Fitting a nanobody to a DUF4325 protein

The surface this nanobody covers is mostly helical, a mix of nonpolar and charged side chains bordered by loops. It belongs to our target, a DUF4325 domain-containing protein from Alphaproteobacteria. All structures and binding effects here are computed estimates, with no experimental test behind them.

Target: MMMQTIDLDRLTGNGKVHNLSGHVRGLAARTEFGLDDLDTASAQVRVIVPDHVYSLSPSFVQGLFSASVKALGNNPATFFSHYEIVASELVRRQIDRAMLNITLDRDFTAN

Starting nanobody: EVQLVESGGGLVQAGGSLRLSCVASGIDISGDLVAWYRQPPGNERDWVATILDDDTSYADSVKGRFTVSRDNAKNTLYLQMNSLEPEDTATYYCWDSKYDIWGQGTLVTVSS

Backbone model:
């Protein structure tokens, strides 16, 4: 089946924005890309972070993905099996850090 | 060429301890978010513990009893399991998030 692609370059104003930050902005991006629907679909989601984006703040990543982690059973392996992250090494580590923080803050028994 | 290999499983009495190892080859896991999972017989694979750098996170069922650690010089992830209970019986797997790869698993059986 097809892979769905979301490209965070849509958020950079033609490359003018190099750092994505803010929980509210993460939630807005989640809505813009329709991640609630994609989290229930069987197709994988490729997330492209363009090279000119140097950082994603913890709050932005939480706004974008915290609901996905919950929807996917609070299970990091299930999350990364569903989401293919295409990003620089530095940005990937920022996403990994945010995932760890989400799991520290999660009550896995509530899901 | 890229592999994770778990070892250290076996039969242990309740209340006992066991240390699992996961050796990575073909990749360097020292900067990766890596985790332990377990699959009890006839059940789904459950998350156990995660480590990134020196920071760790644990499932509630194992907090205070299990400790995840790594030895970057040996490219190895460890799980120290203390105060083992029969409910800890499972095949234990390590997982690297960056490459989305799993080891083959090592069986831990905890008898009463």
């Amino acid at each position: 089946m097809m892979m769905q692609t979301i490209d965070l370059d849509r958020l950079t104003g033609n490359g003018k924005v190099h750092n994505l930050s803010g929980h509210v902005r993460g939630l807005a991006a989640r809505t813009e890309f329709g991640l609630d629907d994609l989290d229930t679909a069987s197709a994988q989601v490729r997330v492209i972070v363009p090279d000119h984006v140097y950082s994603l703040s913890p709050s932005f990543v939480q706004g974008l993905f915290s609901a996905s982690v919950k929807a996917l059973g609070n299970n990091p392996a299930t999350f990364f099996s569903h989401y293919e992250i295409v990003a620089s090494e530095l940005v990937r580590r920022q996403i990994d850090r945010a995932m760890l923080n989400i799991t520290l803050d999660r009550d896995f028994t509530a899901n | 060429e890229v592999q994770l290999v778990e070892s250290g499983g076996g039969l242990v009495q309740a209340g006992g301890s066991l240390r699992l190892s996961c050796v990575a080859s073909g990749i360097d896991i020292s900067g990766d978010l890596v985790a332990w999972y377990r699959q009890p017989p006839g059940n789904e694979r459950d998350w156990v513990a995660t480590i990134l750098d020196d920071d760790t996170s644990y499932a509630d069922s194992v907090k205070g009893r299990f400790t995840v650690s790594r030895d970057n010089a040996k490219n190895t992830l460890y799980l120290q399991m203390n105060s083992l209970e029969p409910e800890d019986t499972a095949t234990y797997y390590c997982w690297d998030s960056k490459y989305d790869i799993w080891g083959q698993g090592t069986l831990v059986t905890v008898s009463s």

Numbering runs sequentially along each chain, without an antibody scheme. Every trial makes two mutations in the current lead, initially the starting nanobody, so neither can be judged alone.

Our first trial pairs S57Y with K98W. Binder Ser57, in CDR2, hydrogen-bonds to target Thr103 and rests on target Leu104, while binder Lys98, in CDR3, forms a salt bridge with target Glu89. Gain, loss or no change? A predicted loss. The variant has no reliable placement, so its contacts are unknown, but two bulky rings may be hard to accommodate.

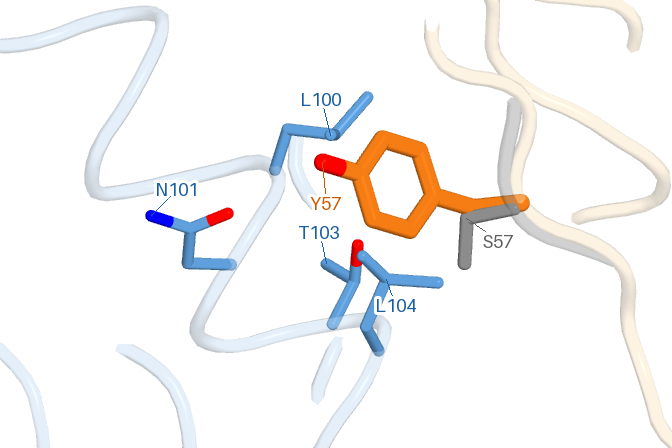
S57Y overlaid on the earlier pose near target Leu100, Thr103 and Leu104, with the old side chain gray, the new one orange and target residues blue. Each close-up shows one of several predicted models, with close polar atoms joined by dashes; the description keeps to bonds found in a majority of the models.

Next come D53K and K98S. Binder Asp53, in CDR2, bridges to target Arg93 and Arg97, and binder Lys98 to target Glu89. Can this variant out-bind the current lead? No, it is predicted to fall short. Its position is uncertain, though a lysine facing two arginines would plausibly be repelled.

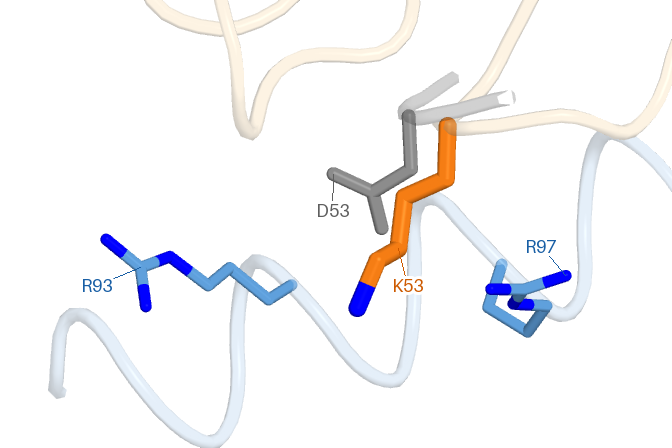
D53K with target Arg93 and Arg97.

Binder Leu33, in CDR1, lies against target Asp96 and Met99, while binder Asp100, in CDR3, grazes target Ser81. True or false: would L33K with D100A favor binding? False; the pair is expected to disfavor it. No dependable pose emerges, but lysine may be a poor substitute for leucine's nonpolar packing.

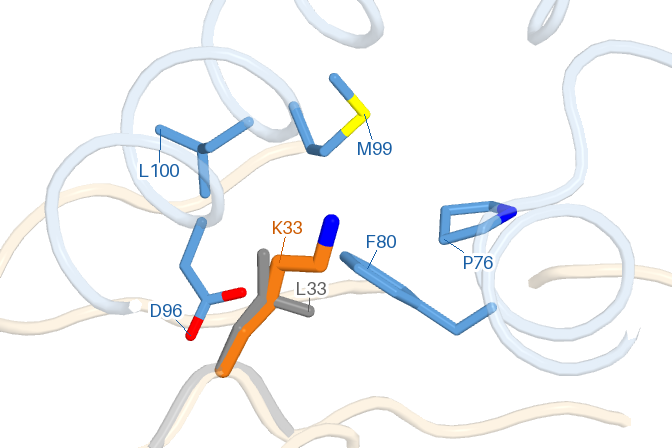
L33K overlaid on the earlier pose near target Asp96 and Met99.

Consider D55N with W95F. Binder Asp55, in CDR2, pairs with target Arg97, and binder Trp95, in CDR3, covers target Pro76, Ala77 and Phe80. Gain, loss or no change? A computed loss, with the binding geometry unresolved. Removing a charge or shrinking the ring could each be responsible.

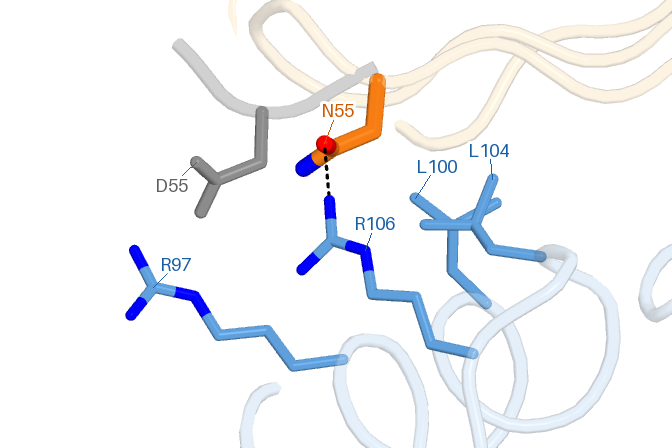
D55N with target Arg97, Leu100, Leu104 and Arg106.

L33A and D100Y return to the leucine on target Asp96 and Met99 and the aspartate brushing target Ser81. Can this variant beat the current lead? No, its predicted binding is weaker. Alanine offers less packing surface, but without a trustworthy structure that explanation is a guess.

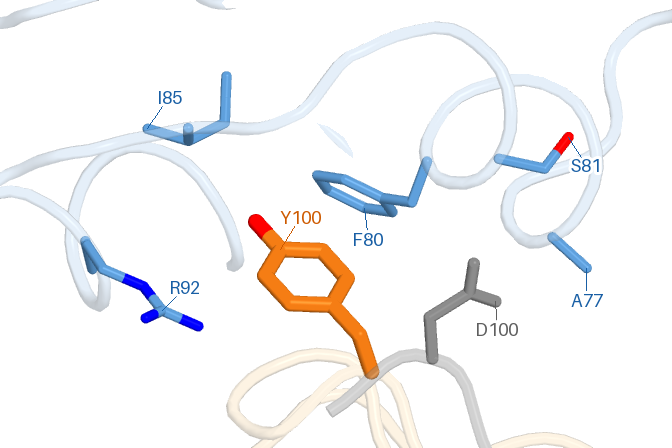
D100Y with target Phe80, Ser81 and Ile85.

L33V and K98R preserve the chemical class of the leucine on target Asp96 and Met99 and the lysine paired with target Glu89. True or false: would they favor binding? False; they are predicted to weaken it. The variant cannot be placed with confidence, so contacts offer no explanation.

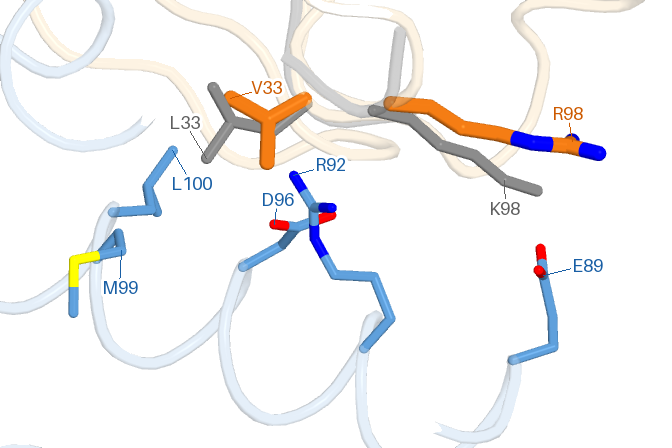
L33V and K98R overlaid on the earlier pose near target Glu89, Arg92, Asp96 and Met99.

Now take S57V with D100L, replacing the serine that hydrogen-bonds to target Thr103 and the aspartate at the edge of target Ser81. Gain, loss or no change? A large predicted gain, and this variant becomes the current lead. Binder Val57 nestles against target Leu100, Thr103 and Leu104, while the binder's own Leu100 just reaches target Phe80. A compact nonpolar group probably suits the leucine patch, and shedding the aspartate's charge may also help.

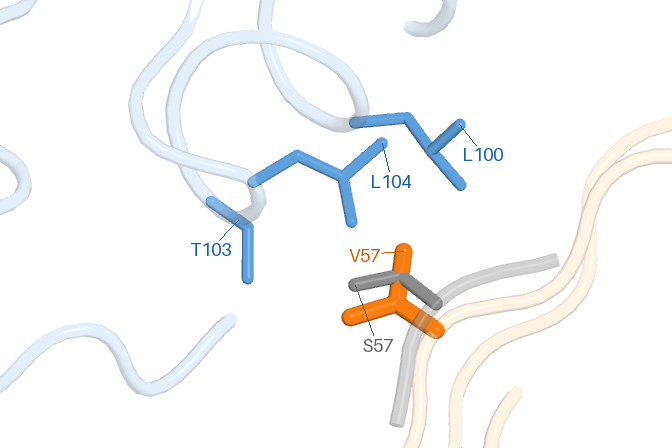
S57V with target Leu100, Thr103 and Leu104.

V57A and K98E alter that valine on the leucine patch and the lysine bridging to target Glu89. Can this variant out-bind the current lead? No, it falls far short in the prediction. Binder Ala57 reaches only target Leu104, and binder Glu98 pairs with target Arg92. The new bridge seems not to repay the lost contacts in this setting.

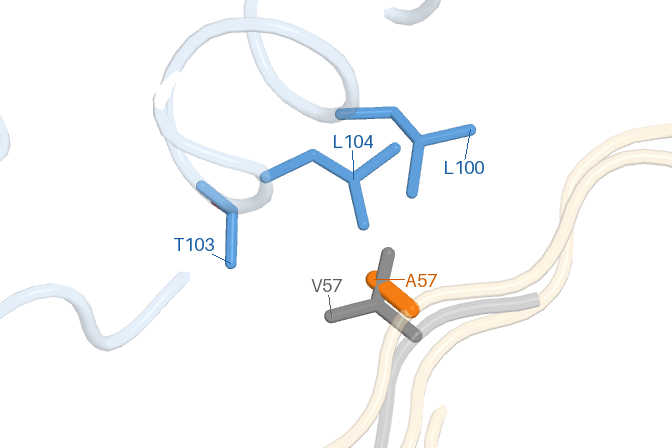
V57A with target Leu100, Thr103 and Leu104.

Binder Asp53 pairs with target Arg93 and Arg97, and binder Leu100 skims target Phe80. True or false: would D53N with L100D favor binding? False; modelled binding is far weaker, and the pose is uncertain. Asparagine cannot form salt bridges, and restoring aspartate at binder position 100 may undo part of the earlier gain.

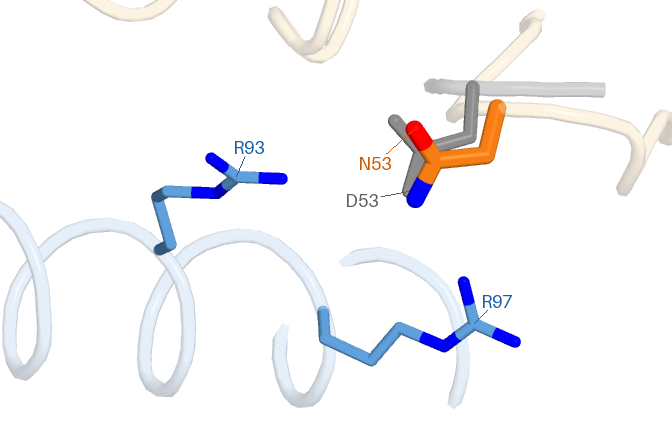
D53N with target Arg93 and Arg97.

K98D and L100N replace the lysine paired with target Glu89 and the leucine near target Phe80. Gain, loss or no change? A large predicted loss. No convincing complex forms, so we can only suspect that aspartate sits badly near target Glu89, or that the leucine is missed.

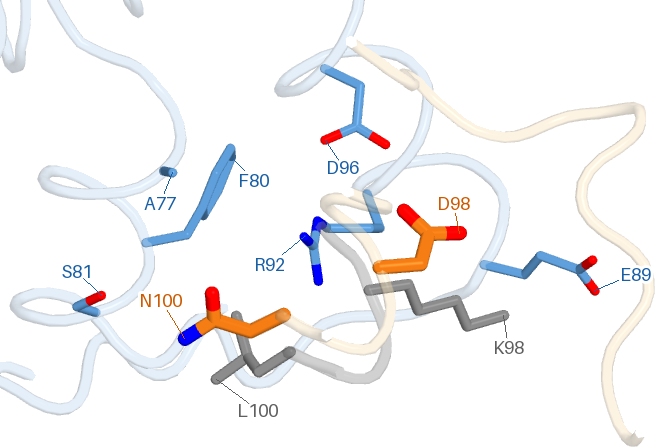
K98D and L100N with target Phe80, Glu89, Arg92 and Asp96.

V57L and L100K enlarge the valine on target Leu100, Thr103 and Leu104 and put a charge on the residue grazing target Phe80. Can this variant surpass the current lead? No, it is expected to bind less well. Binder Leu57 loses target Leu100, while binder Lys100 lies along target Phe80 and hydrogen-bonds to its backbone. Target Arg92 trades a backbone hydrogen bond from binder Ser97 for a salt bridge with binder Asp32, and now has binder Lys98 close by. That repulsion may offset the new bonds.

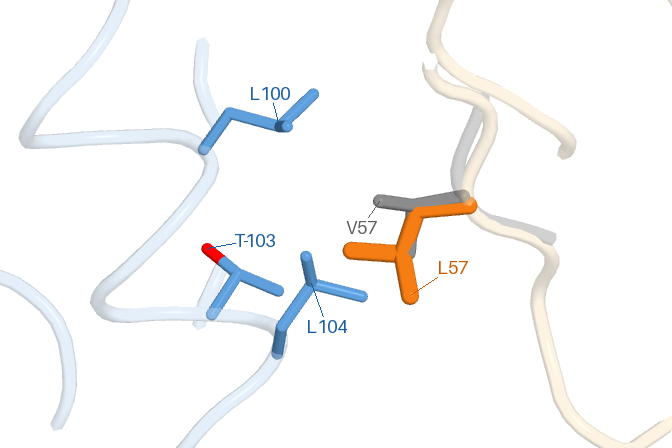
V57L with target Leu100, Thr103 and Leu104.

Binder Leu52, in CDR2, touches target Asp96, Arg97 and Leu100, and binder Lys98 still bridges to target Glu89. True or false: would L52P with K98R favor binding? False; the computed penalty is large. The pose is unreliable, but proline could distort the loop as well as remove packing.

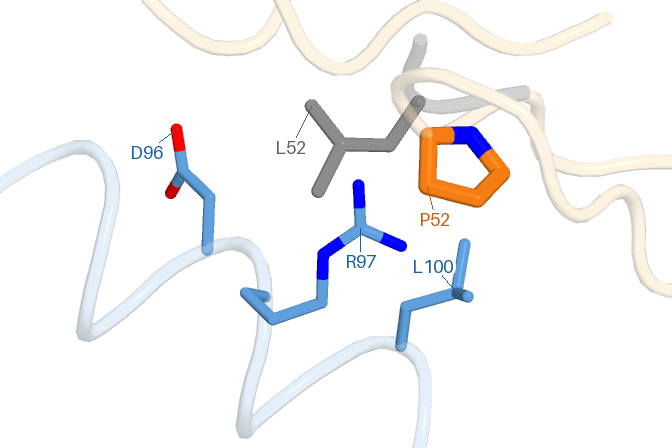
L52P overlaid on the earlier pose near target Asp96, Arg97 and Leu100.

T50N and L52M change the same leucine and a CDR2 threonine that lightly contacts target Pro76 and Leu100. Gain, loss or no change? A large modelled loss. Binder Asn50 meets target Pro76 and hydrogen-bonds to target Thr103, but binder Met52 misses target Leu100, and framework Trp47 leaves target Pro76. The disturbed nonpolar packing may outweigh the added bonding.

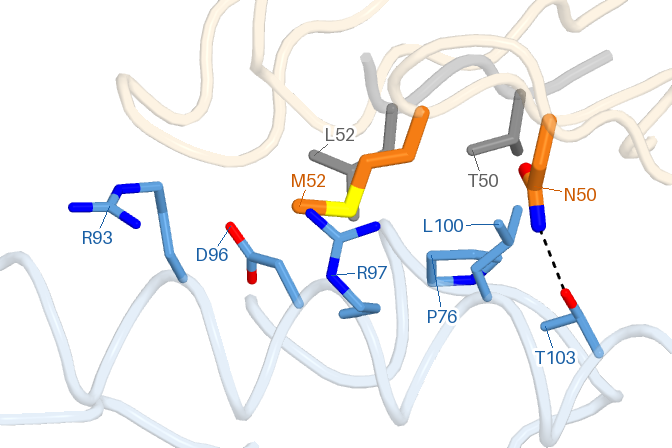
T50N and L52M with target Pro76, Asp96, Arg97, Leu100 and Thr103.

S97K and K98E alter neighbors in CDR3. Binder Ser97 touches target Phe80 and makes a backbone hydrogen bond to target Arg92, while binder Lys98 pairs with target Glu89. Can this variant out-bind the current lead? Yes, it is predicted to, and it takes over. Binder Lys97 keeps the contact with target Phe80 and bridges to target Asp96, while binder Glu98 bridges to target Arg92. Each also sits near a like charge, but the pair appears to complement the target's own charge pair. That may be why Glu98 fares better here than it did beside Ser97, although binder position 57 also differs.

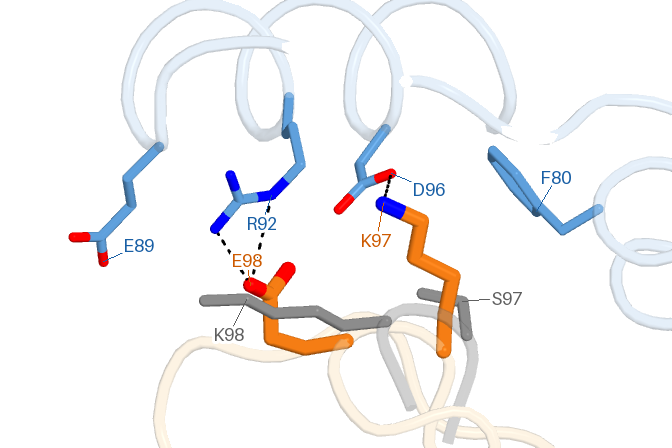
S97K and K98E with target Phe80, Glu89, Arg92 and Asp96.

Binder Asp55 now bridges to target Arg97 and touches target Leu100, and binder Val57 rests on target Thr103 and Leu104. True or false: would D55Y with V57I favor binding? False; predicted binding drops sharply. Both new side chains contact target Leu100 and Leu104, yet the salt bridge goes. So do binder Gly31's backbone hydrogen bond to target Arg93 and framework Trp102's contact with target Ala77. Extra bulk may shift the whole nanobody.

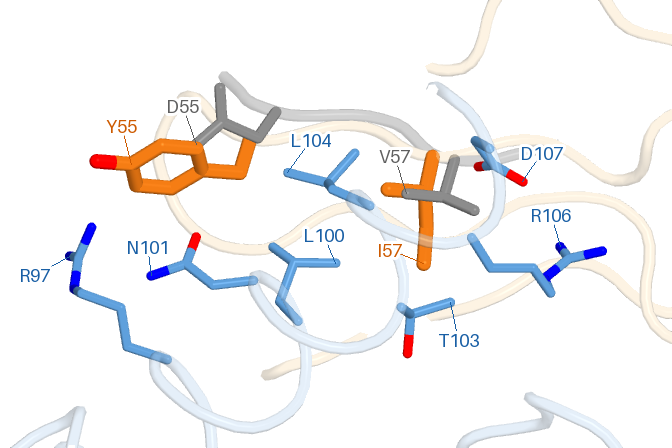
D55Y and V57I with target Arg97, Leu100, Thr103, Leu104 and Arg106.

L33Y and V57A replace the leucine on target Asp96 and the valine on target Thr103 and Leu104. Gain, loss or no change? A large expected loss. Binder Tyr33 contacts target Pro76 and Phe80 instead of Asp96, and binder Ala57 touches target Leu100 and Leu104. The ring may fit poorly, though these contacts do not clearly explain the drop.

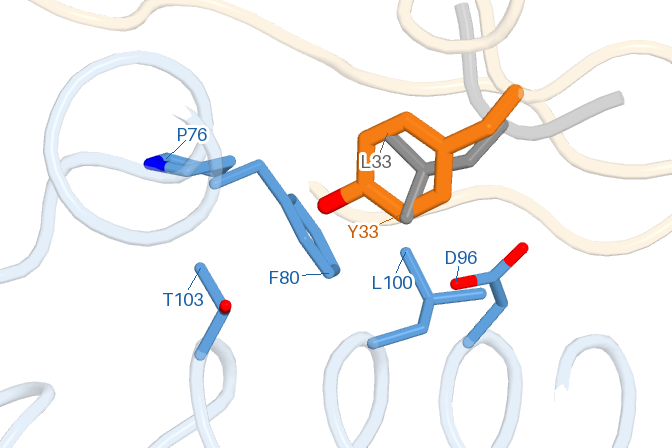
L33Y with target Pro76, Phe80 and Asp96.

D53E and V57A lengthen the acid paired with target Arg97 and shorten the valine on target Thr103 and Leu104. Can this variant beat the current lead? Yes, by prediction, and it becomes the new lead. Binder Glu53 keeps the bridge, and binder Ala57 touches only target Leu104. Binder Asp55 gains target Leu104 and a salt bridge to target Arg106, although binder Leu52 leaves target Asp96 and binder Trp95 leaves target Phe80. CDR2 may be settling differently. Since V57A also appears in two losing pairs, its effect probably depends on its company.

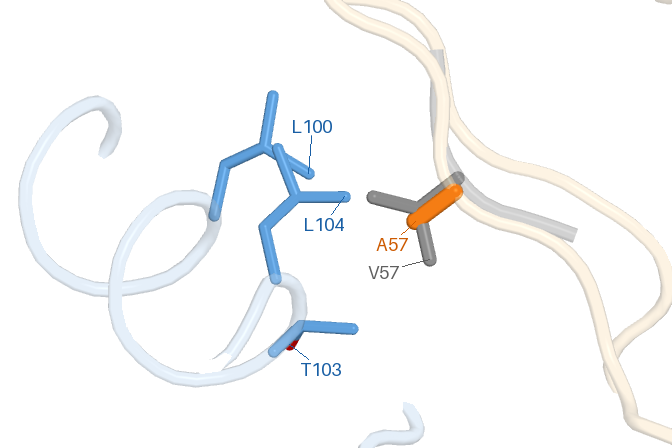
V57A with target Leu100, Thr103 and Leu104.

Binder Gly31, in CDR1, hydrogen-bonds through its backbone to target Arg93, and binder Ala57 rests on target Leu104. True or false: would G31D with A57P favor binding? False; they are predicted to weaken it greatly. Binder Asp31 keeps the backbone bond, and binder Pro57 adds target Leu100. However, binder Leu33 and Trp47 both lose target Pro76, and Trp47 loses target Asn75 too. Tighter backbone constraints may tilt the nanobody away.

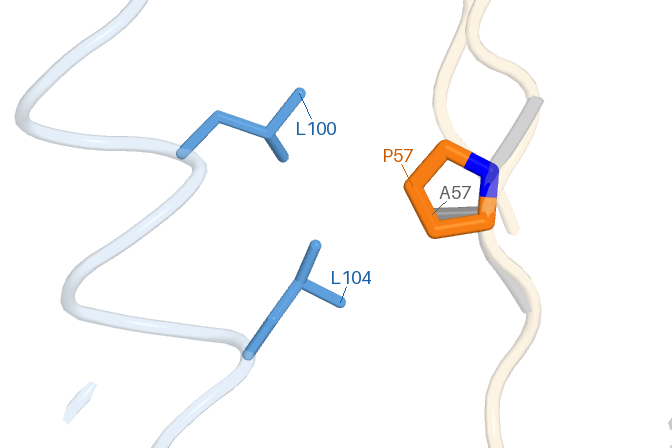
A57P near target Leu100 and Leu104, with the earlier binder overlaid on the new pose.

The best design overall carries D53E, S57A, S97K, K98E and D100L. Its interface is modelled with confidence, and its predicted binding is far better than the starting nanobody's.

Final nanobody: EVQLVESGGGLVQAGGSLRLSCVASGIDISGDLVAWYRQPPGNERDWVATILEDDTAYADSVKGRFTVSRDNAKNTLYLQMNSLEPEDTATYYCWDKEYLIWGQGTLVTVSS

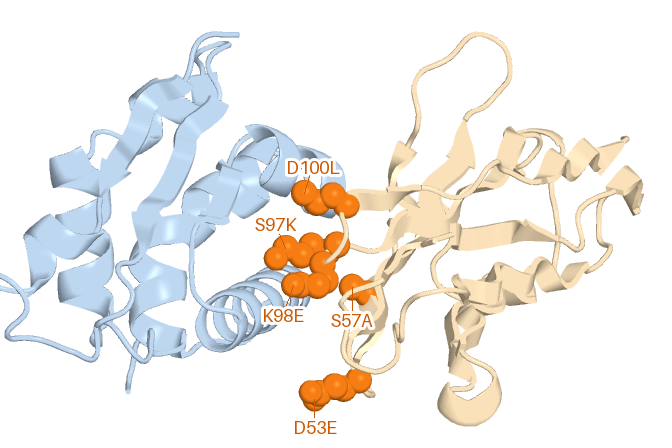
The final complex, with the target pale blue, the binder pale orange and side chains that differ from the start as orange spheres.

What does this target want? The predictions favor acids at binder positions 32, 53 and 55, facing target Arg93, Arg97 and Arg106, and a binder Lys97 and Glu98 pair opposite target Asp96 and Arg92. They favor keeping the binder's aromatic Tyr37, Trp47, Trp95 and Trp102 around target Asn75, Pro76 and Ala77, along with binder Leu33 and Leu52 for packing and Gly31 for its backbone bond. Binder position 57 does best with a small nonpolar side chain against target Leu104, and binder position 100 with leucine. With the caution that every mutation has a partner, the predictions argue against removing the CDR2 acids, placing proline in that loop, or adding bulk at binder positions 33, 55 and 57.